The target is a DUF2690 domain-containing protein from Rhizobiaceae, and the sequence used here may represent just one domain. The site is built from helices and adjoining loops, and presents a mixture of aromatic, polar and charged side chains.

Target sequence: MAFASWCVAANAADFPPATDYLNSGLDCASERNVGSCKYSKEAWPNDYNAAIKGDYQGQRNVSYCLSTGCNGAIRENKILGCAWRFVIVESGHLSADSSDTTNLKYYCGPEHIDKAGLATAEAQARRLLKMIEH

The starting design is an 87-residue minibinder: MREVAKEFLEALKELLKKGGRRGFGEDEPEIAELMRRIYNARHPNRPIKEARYVSPNAFMGITEKGRKFFLEVPELVMIAEELLKEE

This is the structural model for those sequences.
Amino acid sequence: MAFASWCVAANAADFPPATDYLNSGLDCASERNVGSCKYSKEAWPNDYNAAIKGDYQGQRNVSYCLSTGCNGAIRENKILGCAWRFVIVESGHLSADSSDTTNLKYYCGPEHIDKAGLATAEAQARRLLKMIEH
Amino acid sequence: MREVAKEFLEALKELLKKGGRRGFGEDEPEIAELMRRIYNARHPNRPIKEARYVSPNAFMGITEKGRKFFLEVPELVMIAEELLKEE
Repeated sequence: MAFASWCVAANAADFPPATDYLNSGLDCASERNVGSCKYSKEAWPNDYNAAIKGDYQGQRNVSYCLSTGCNGAIRENKILGCAWRFVIVESGHLSADSSDTTNLKYYCGPEHIDKAGLATAEAQARRLLKMIEH
Repeated sequence: MREVAKEFLEALKELLKKGGRRGFGEDEPEIAELMRRIYNARHPNRPIKEARYVSPNAFMGITEKGRKFFLEVPELVMIAEELLKEE
């Protein structure tokens, strides 16, 4: 007979590690804003780990960095950045408001991703939401 | 607060016209302070203590407890425009 009370952190095991997203092939010294690049590389693991646990502000920071590359700190992925915007607006955060729908419209819009990319982002968001809830 | 919102939008427009990629390493304290004031007007329960302009798309907001987060240009434009409509 074994204890079956493994409860916390099991959901996080399905996510890639934060370091998979770092733009580690590029030195921040070559970026136009070296200070911001360094801060973003240092902050990313905490923001990512918070986001995958459902933290509103972490999810905001993750989606921004994926959509923009965070001054070179993060490998840009505009489709996944948009996917995290859908996660934000669909997660039921008490803090979410019209800022989040405005940002979703912007970063999921045609200046950032095309129609096929939007469909991919919506599918990724559904998978992300399942992974966070589990 | 309408005058601050108008000043913010005008300053942002001029900054983006001048800002090539080279300009996004500079501290822009005047527009960052305008942003802090309009953000705090809309979020008086969770004010930011400090703001920094960090990219063409965002400012960095810093709370009194030291939590850092991106405040993004599309949402800040929306906030400023809403403040302009208030009587």

The binder meets the site mainly through its third strand and third helix. All structures and outcomes here are computed, and none has been checked by experiment. Each trial mutates the current lead, the best design up to that point, and is judged against it.

## Trial 1: Position 67

Mutating binder Arg67 to Phe is disfavored by the calculation. On the third strand, the arginine forms a salt bridge with target Asp55 and rests against Gln57. Phenylalanine cannot pair with the acid and finds no lasting partner. The backbone hydrogen bond from binder Val54 to target Asn71 also disappears.

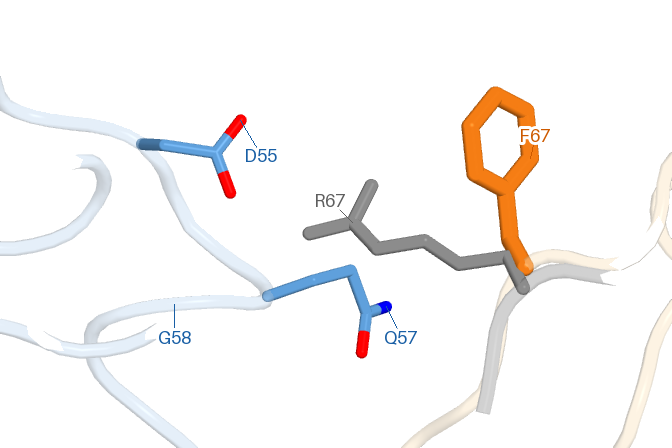
Binder Arg67 to Phe, with the old side chain in gray, the new one in orange, and target Asp55, Gln57 and Gly58 in blue. Dashes in these pictures mark polar contacts in a single prediction; the description keeps to bonds found in a majority of the models.

## Trial 2: Position 75

With Glu75 to His, the binder ranks far lower. This third-helix glutamate pairs with target Arg60 and hydrogen bonds to Ser99 and Asn103. The variant cannot be placed reliably, so its contacts are unknown, but a largely neutral ring is probably a poor substitute for the carboxylate.

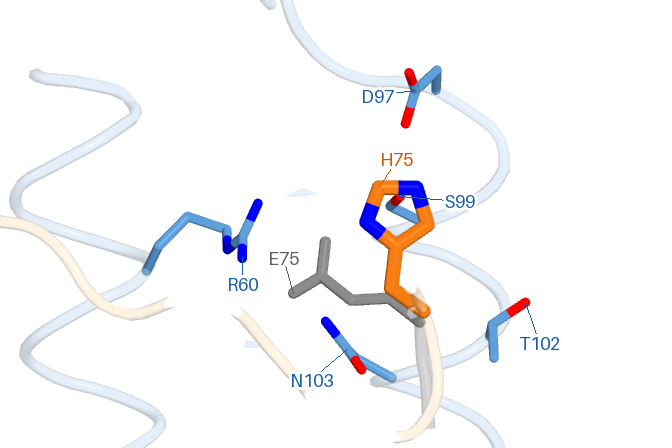
Glu75 to His, overlaid on the earlier design's pose, near target Arg60, Ser99 and Asn103.

## Trial 3: Positions 63 and 68

Thr63 to Asp and Lys68 to Arg together improve the modelled interface, and both enter the current lead. Binder position 63, on the second strand, has no persistent target contact before or after. On the third strand, Arg68 keeps the backbone hydrogen bond to target Asn61 and adds packing against Tyr39. Arginine's flat guanidinium group suits aromatic neighbors, although neither mutation is tested alone.

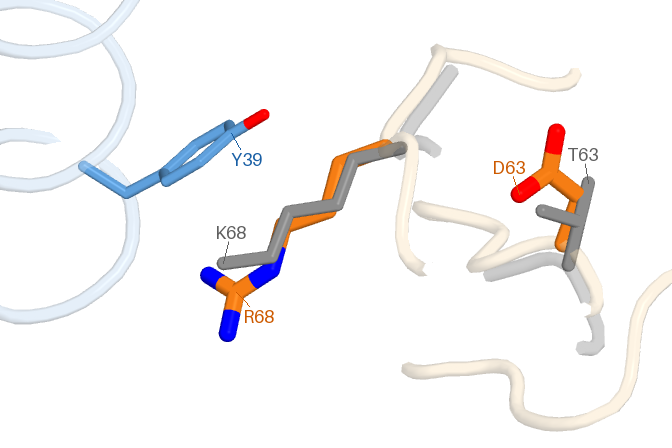
Lys68 to Arg and Thr63 to Asp, shown with target Tyr39.

## Trial 4: Position 67

Arg67 to Tyr ranks lower. The tyrosine still leans on target Gln57 and makes a hydrogen bond to Asp47, but the Asp55 salt bridge is gone, as is a hydrogen bond between binder Arg42 and target Ser98. Taken with the phenylalanine result, this suggests that positive charge is worth more here than a ring.

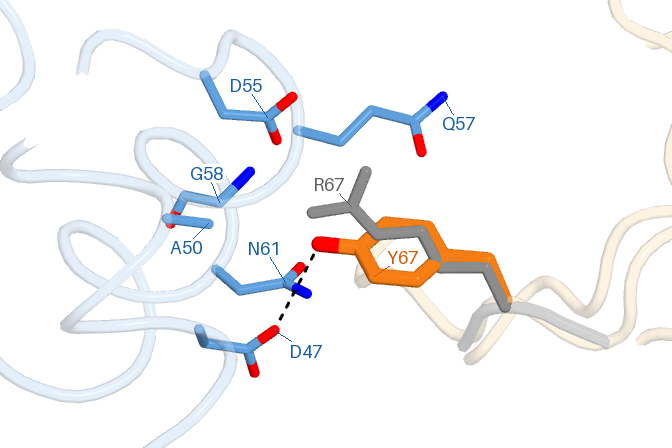
Arg67 to Tyr, among target residues including Asp47, Asp55 and Gln57.

## Trial 5: Positions 42 and 57

When Arg42 to Glu is combined with Asn57 to His, the modelled interface deteriorates sharply. Binder position 42, in the second helix, loses its hydrogen bond to target Ser98. Loop residue Asn57 only grazes target Tyr64, Thr68, Tyr106 and Tyr107, whereas histidine settles against Thr68. Elsewhere, binder Arg21 approaches the like-charged target Arg32, and binder Phe70 loses touch with target Cys65. Either mutation, or both, could be responsible.

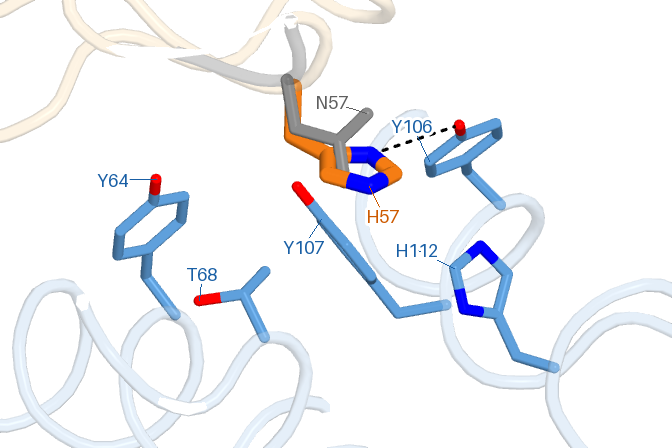
Asn57 to His, with target Tyr64, Thr68, Tyr106 and Tyr107.

## Trial 6: Positions 74 and 78

Pro74 to Lys with Met78 to Thr is predicted to diminish binding greatly. In the current lead's third helix, Pro74 lies against target Tyr106 and Met78 against target Ser98 and Ser99. The variant has no dependable bound arrangement. Exchanging nonpolar side chains for polar ones may spoil the helix's fit, but the separate effects are unknown.

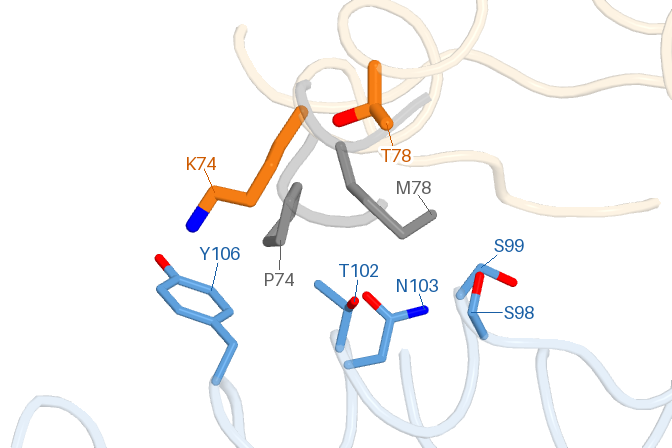
Pro74 to Lys and Met78 to Thr, beside target Ser98, Ser99, Thr102 and Tyr106.

## Trial 7: Position 70

The calculation strongly disfavors Phe70 to Trp. This third-strand residue makes backbone hydrogen bonds to target Arg60 and Asn61 and nestles among Asn61, Tyr64, Cys65 and Cys70. Tryptophan retains most of these contacts but trades target Cys65 for Tyr39. The larger indole may sit less comfortably, though so modest a contact change does not fully explain the drop.

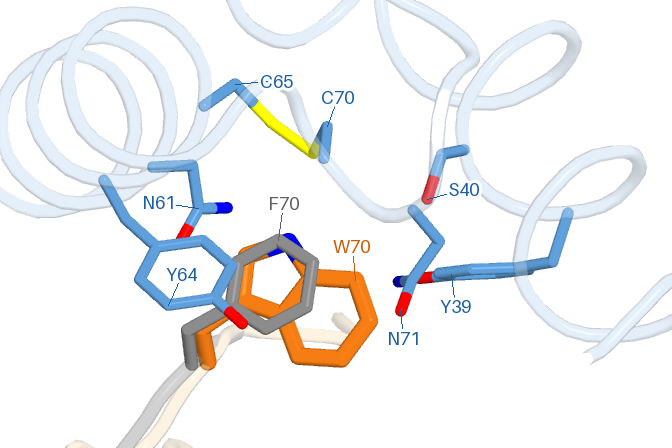
Phe70 to Trp, with target Tyr39, Asn61, Tyr64, Cys65 and Cys70.

## Trial 8: Position 68

Changing Arg68 to Leu lowers the binder's rank. Leucine still touches target Tyr39, but the backbone hydrogen bond to Asn61 is lost. Binder Phe70 and Glu72 also give up packing against target Cys65 and Tyr107, respectively, hinting at a shift along the strand. A new contact between binder Asn57 and target Thr68 evidently does not compensate.

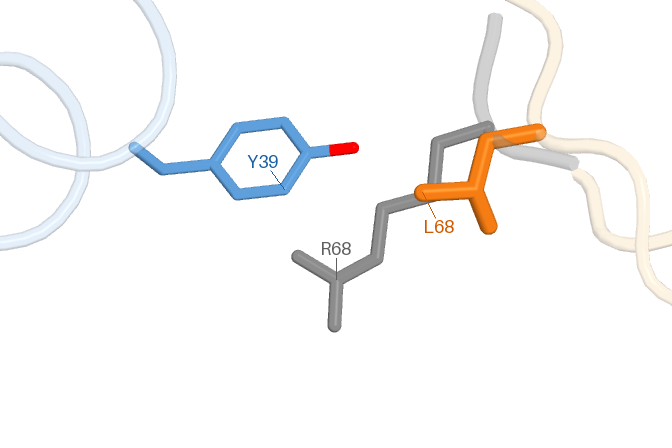
Arg68 to Leu, next to target Tyr39.

## Trial 9: Position 70

Phe70 to Tyr leaves the ranking essentially unchanged, and the current lead keeps phenylalanine. Tyrosine preserves the existing contacts at this position and adds a hydrogen bond to target Ser40, while binder Glu72 loses its packing against target Tyr107. The pocket appears to accept an added hydroxyl much more readily than a fused ring.

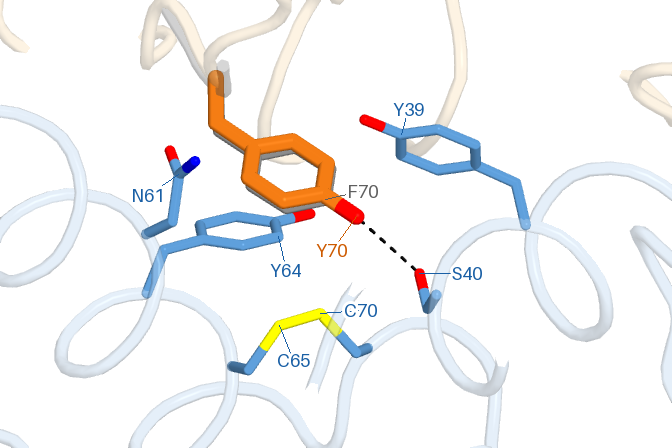
Phe70 to Tyr, with target Ser40, Asn61, Tyr64, Cys65 and Cys70.

## Trial 10: Position 68

Arg68 to Ile is disfavored. Isoleucine maintains both the contact with target Tyr39 and the backbone hydrogen bond to Asn61, yet binder Phe70 again parts from target Cys65. Since leucine and isoleucine both fall short, a missing backbone bond cannot be the whole explanation. Arginine's reach or charge probably matters.

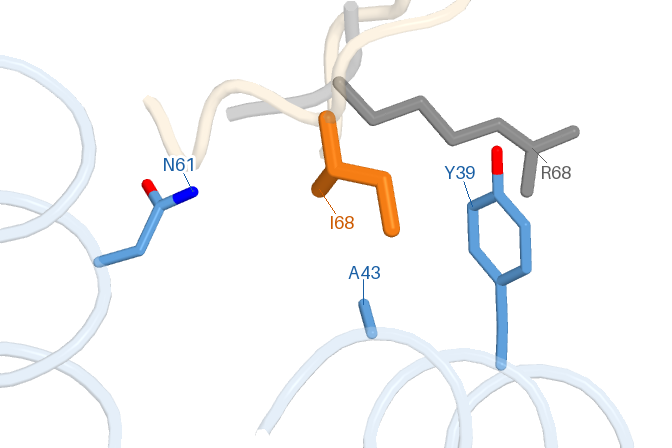
Arg68 to Ile, near target Tyr39, Ala43 and Asn61.

## Trial 11: Position 18

Lys18 to Arg is predicted to boost binding and joins the current lead. This position in the binder's first helix makes no sustained contact with the target in either form, and its charge is conserved. The contacts at the mutated residue do not explain the gain.

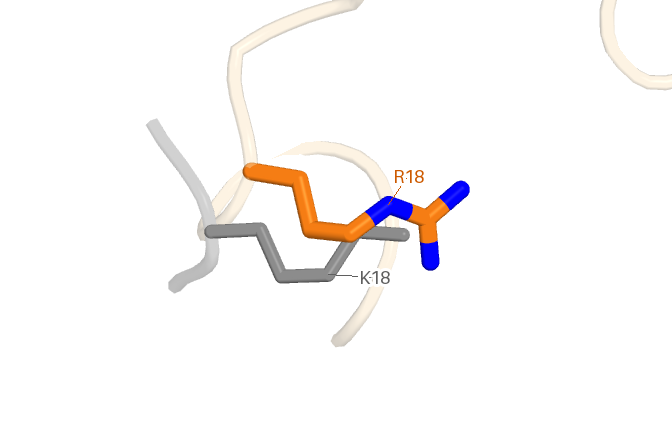
Lys18 to Arg, with no target residue close enough to be drawn.

## Trial 12: Position 68

Arg68 to Leu, repeated in the updated lead, ranks far lower. Here the arginine is more extensively engaged: it lies along target Tyr39, Ser40 and Ala43, hydrogen bonds to Ser40 and forms a salt bridge with Asp47. Leucine retains only the Tyr39 contact and the backbone bond to Asn61, and binder Val54 loses its bond to target Asn71. The heavier penalty plausibly reflects polar interactions that a hydrocarbon side chain cannot replace.

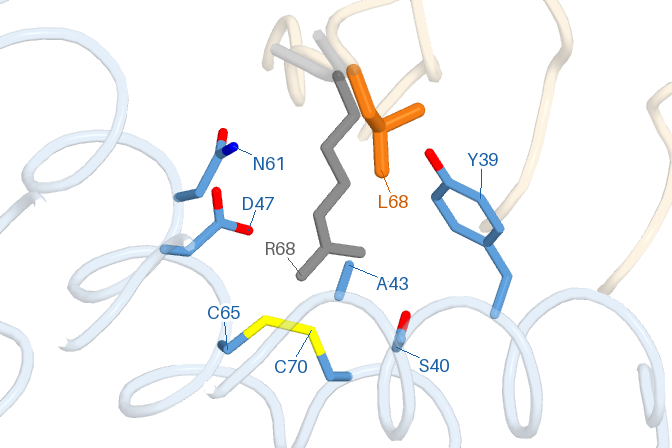
Arg68 to Leu, with target Tyr39, Ser40, Ala43, Asp47 and Asn61.

## Trial 13: Position 78

With Met78 to Asn, the modelled interface deteriorates. The binder's methionine fits against target Ser98 and Ser99, whereas the shorter, polar asparagine merely brushes Ser98 and Thr102. Even on this hydroxyl-rich patch, a long, flexible side chain seems more useful than an amide that scarcely reaches the surface.

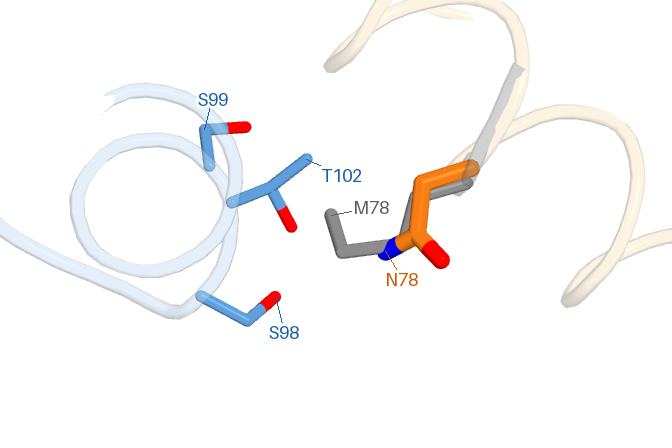
Met78 to Asn, beside target Ser98, Ser99 and Thr102.

## Trial 14: Position 35

Met35 to Ala is favored by the calculation and is carried forward. Neither side chain at this second-helix position engages the target consistently. Some packing is actually lost, between binder Glu72, Glu75 and Met78 and target Tyr107, Asn103 and Ser99, respectively. These changes do not account for the benefit, which may arise within the binder's own fold.

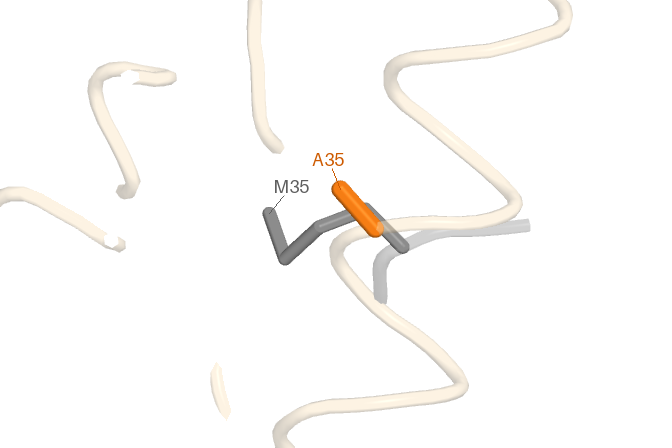
Met35 to Ala, with no target residue near enough to show.

## Trial 15: Position 55

Ser55 to Met ranks about level with the current lead, so serine stays. On the binder's first strand, a hydrogen bond to target Tyr64 gives way to packing against Tyr64, Cys70 and Asn71. Binder Pro56 gains a backbone hydrogen bond to target Tyr64, and binder Asn57 a hydrogen bond to target Tyr107. The gains and the loss appear to balance.

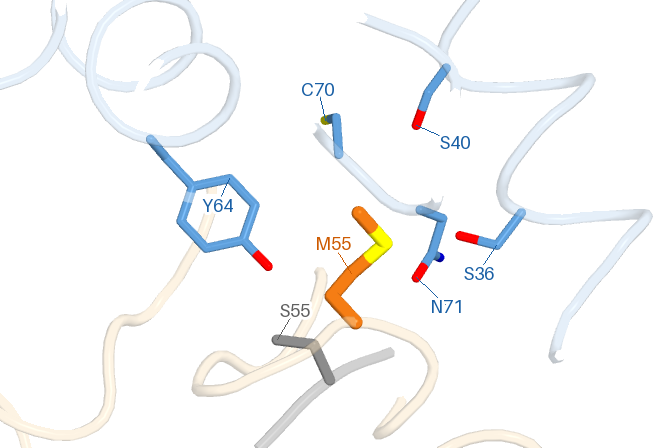
Ser55 to Met, with target Tyr64, Cys70 and Asn71.

## Trial 16: Position 58

Ala58 to Ile is predicted to diminish binding substantially. Both side chains meet target Tyr64 from the second strand. With isoleucine, however, binder Val54 and Ser55 lose their hydrogen bonds to target Asn71 and Tyr64, and binder Phe24 moves from target Arg32 to Tyr39. A bulky, branched group probably acts as a wedge where a methyl group fits.

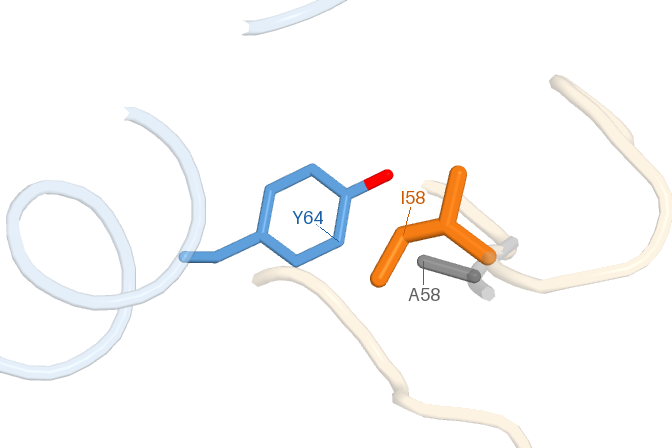
Ala58 to Ile, next to target Tyr64.

## Trial 17: Positions 67 and 75

Pairing Arg67 to Tyr with Glu75 to Ser is strongly disfavored. Binder Tyr67 holds no stable contact, and Ser75 only touches target Ser99. The mutated positions thus forfeit their salt bridges to target Asp55 and Arg60 and their hydrogen bonds to Ser99 and Asn103. Contacts rearrange around binder Asn57 and Glu72, while binder Phe24 and Val54 lose their links to target Arg32 and Asn71. The tyrosine mutation is disfavored alone in an earlier lead, and removing the carboxylate likely adds to the cost.

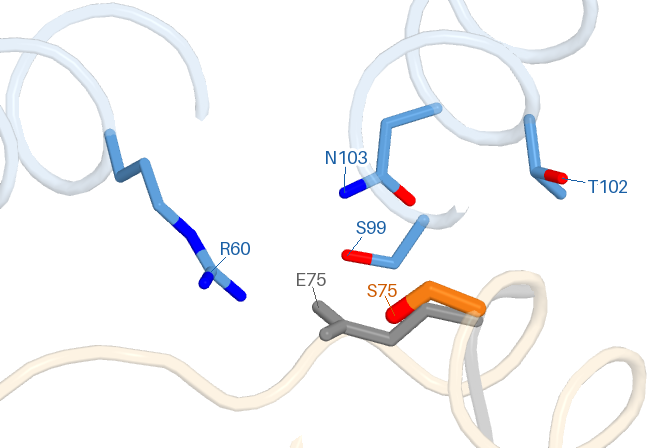
Glu75 to Ser, with target Arg60, Ser99, Thr102 and Asn103.

## The resulting design

The best design comes from trial 14 and carries Lys18 to Arg, Met35 to Ala, Thr63 to Asp and Lys68 to Arg. It ranks far higher than the start, and its interface is predicted with confidence. In this model, binder Asp63 also hydrogen bonds to target Gln57.

Final sequence: MREVAKEFLEALKELLKRGGRRGFGEDEPEIAELARRIYNARHPNRPIKEARYVSPNAFMGIDEKGRRFFLEVPELVMIAEELLKEE

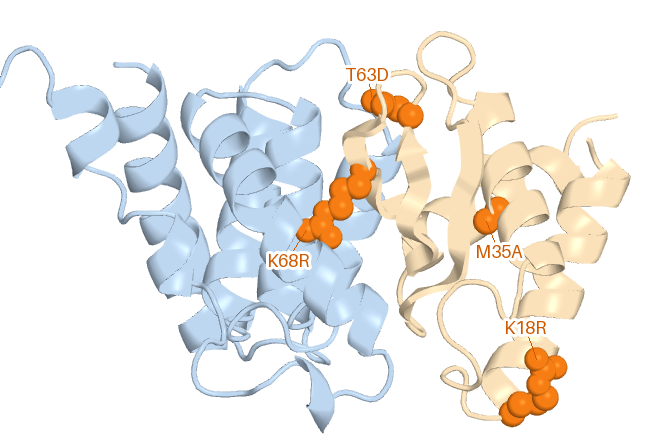
The final complex, with the target in pale blue, the binder in pale orange and the side chains that differ from the start as orange spheres.

## What this target asks of a binder

The predictions favor a strand held by backbone hydrogen bonds to target Arg60 and Asn61, with complementary charges on either side of an aromatic anchor. Arginine is preferred at binder positions 67 and 68, facing target Asp55 and Asp47. Position 70 takes a single ring, phenylalanine or tyrosine, against target Tyr64, Cys65 and Cys70. Binder Glu72, never varied here, pairs with target Arg60 and Arg85.

In the following helix, the models favor glutamate at 75 for target Arg60, Ser99 and Asn103, and methionine's long nonpolar chain at 78. Binder Pro74 covers target Tyr106, though its role is not tested alone. Elsewhere on the binder, position 58 seems to need a small side chain, while 55 accepts serine or methionine. Arg18 and Ala35 are favored for reasons their contacts do not reveal.

The calculations argue against aromatic replacements at binder position 67, aliphatic ones at 68, tryptophan at 70, added bulk at 58, a short polar residue at 78, and loss of the negative charge at 75.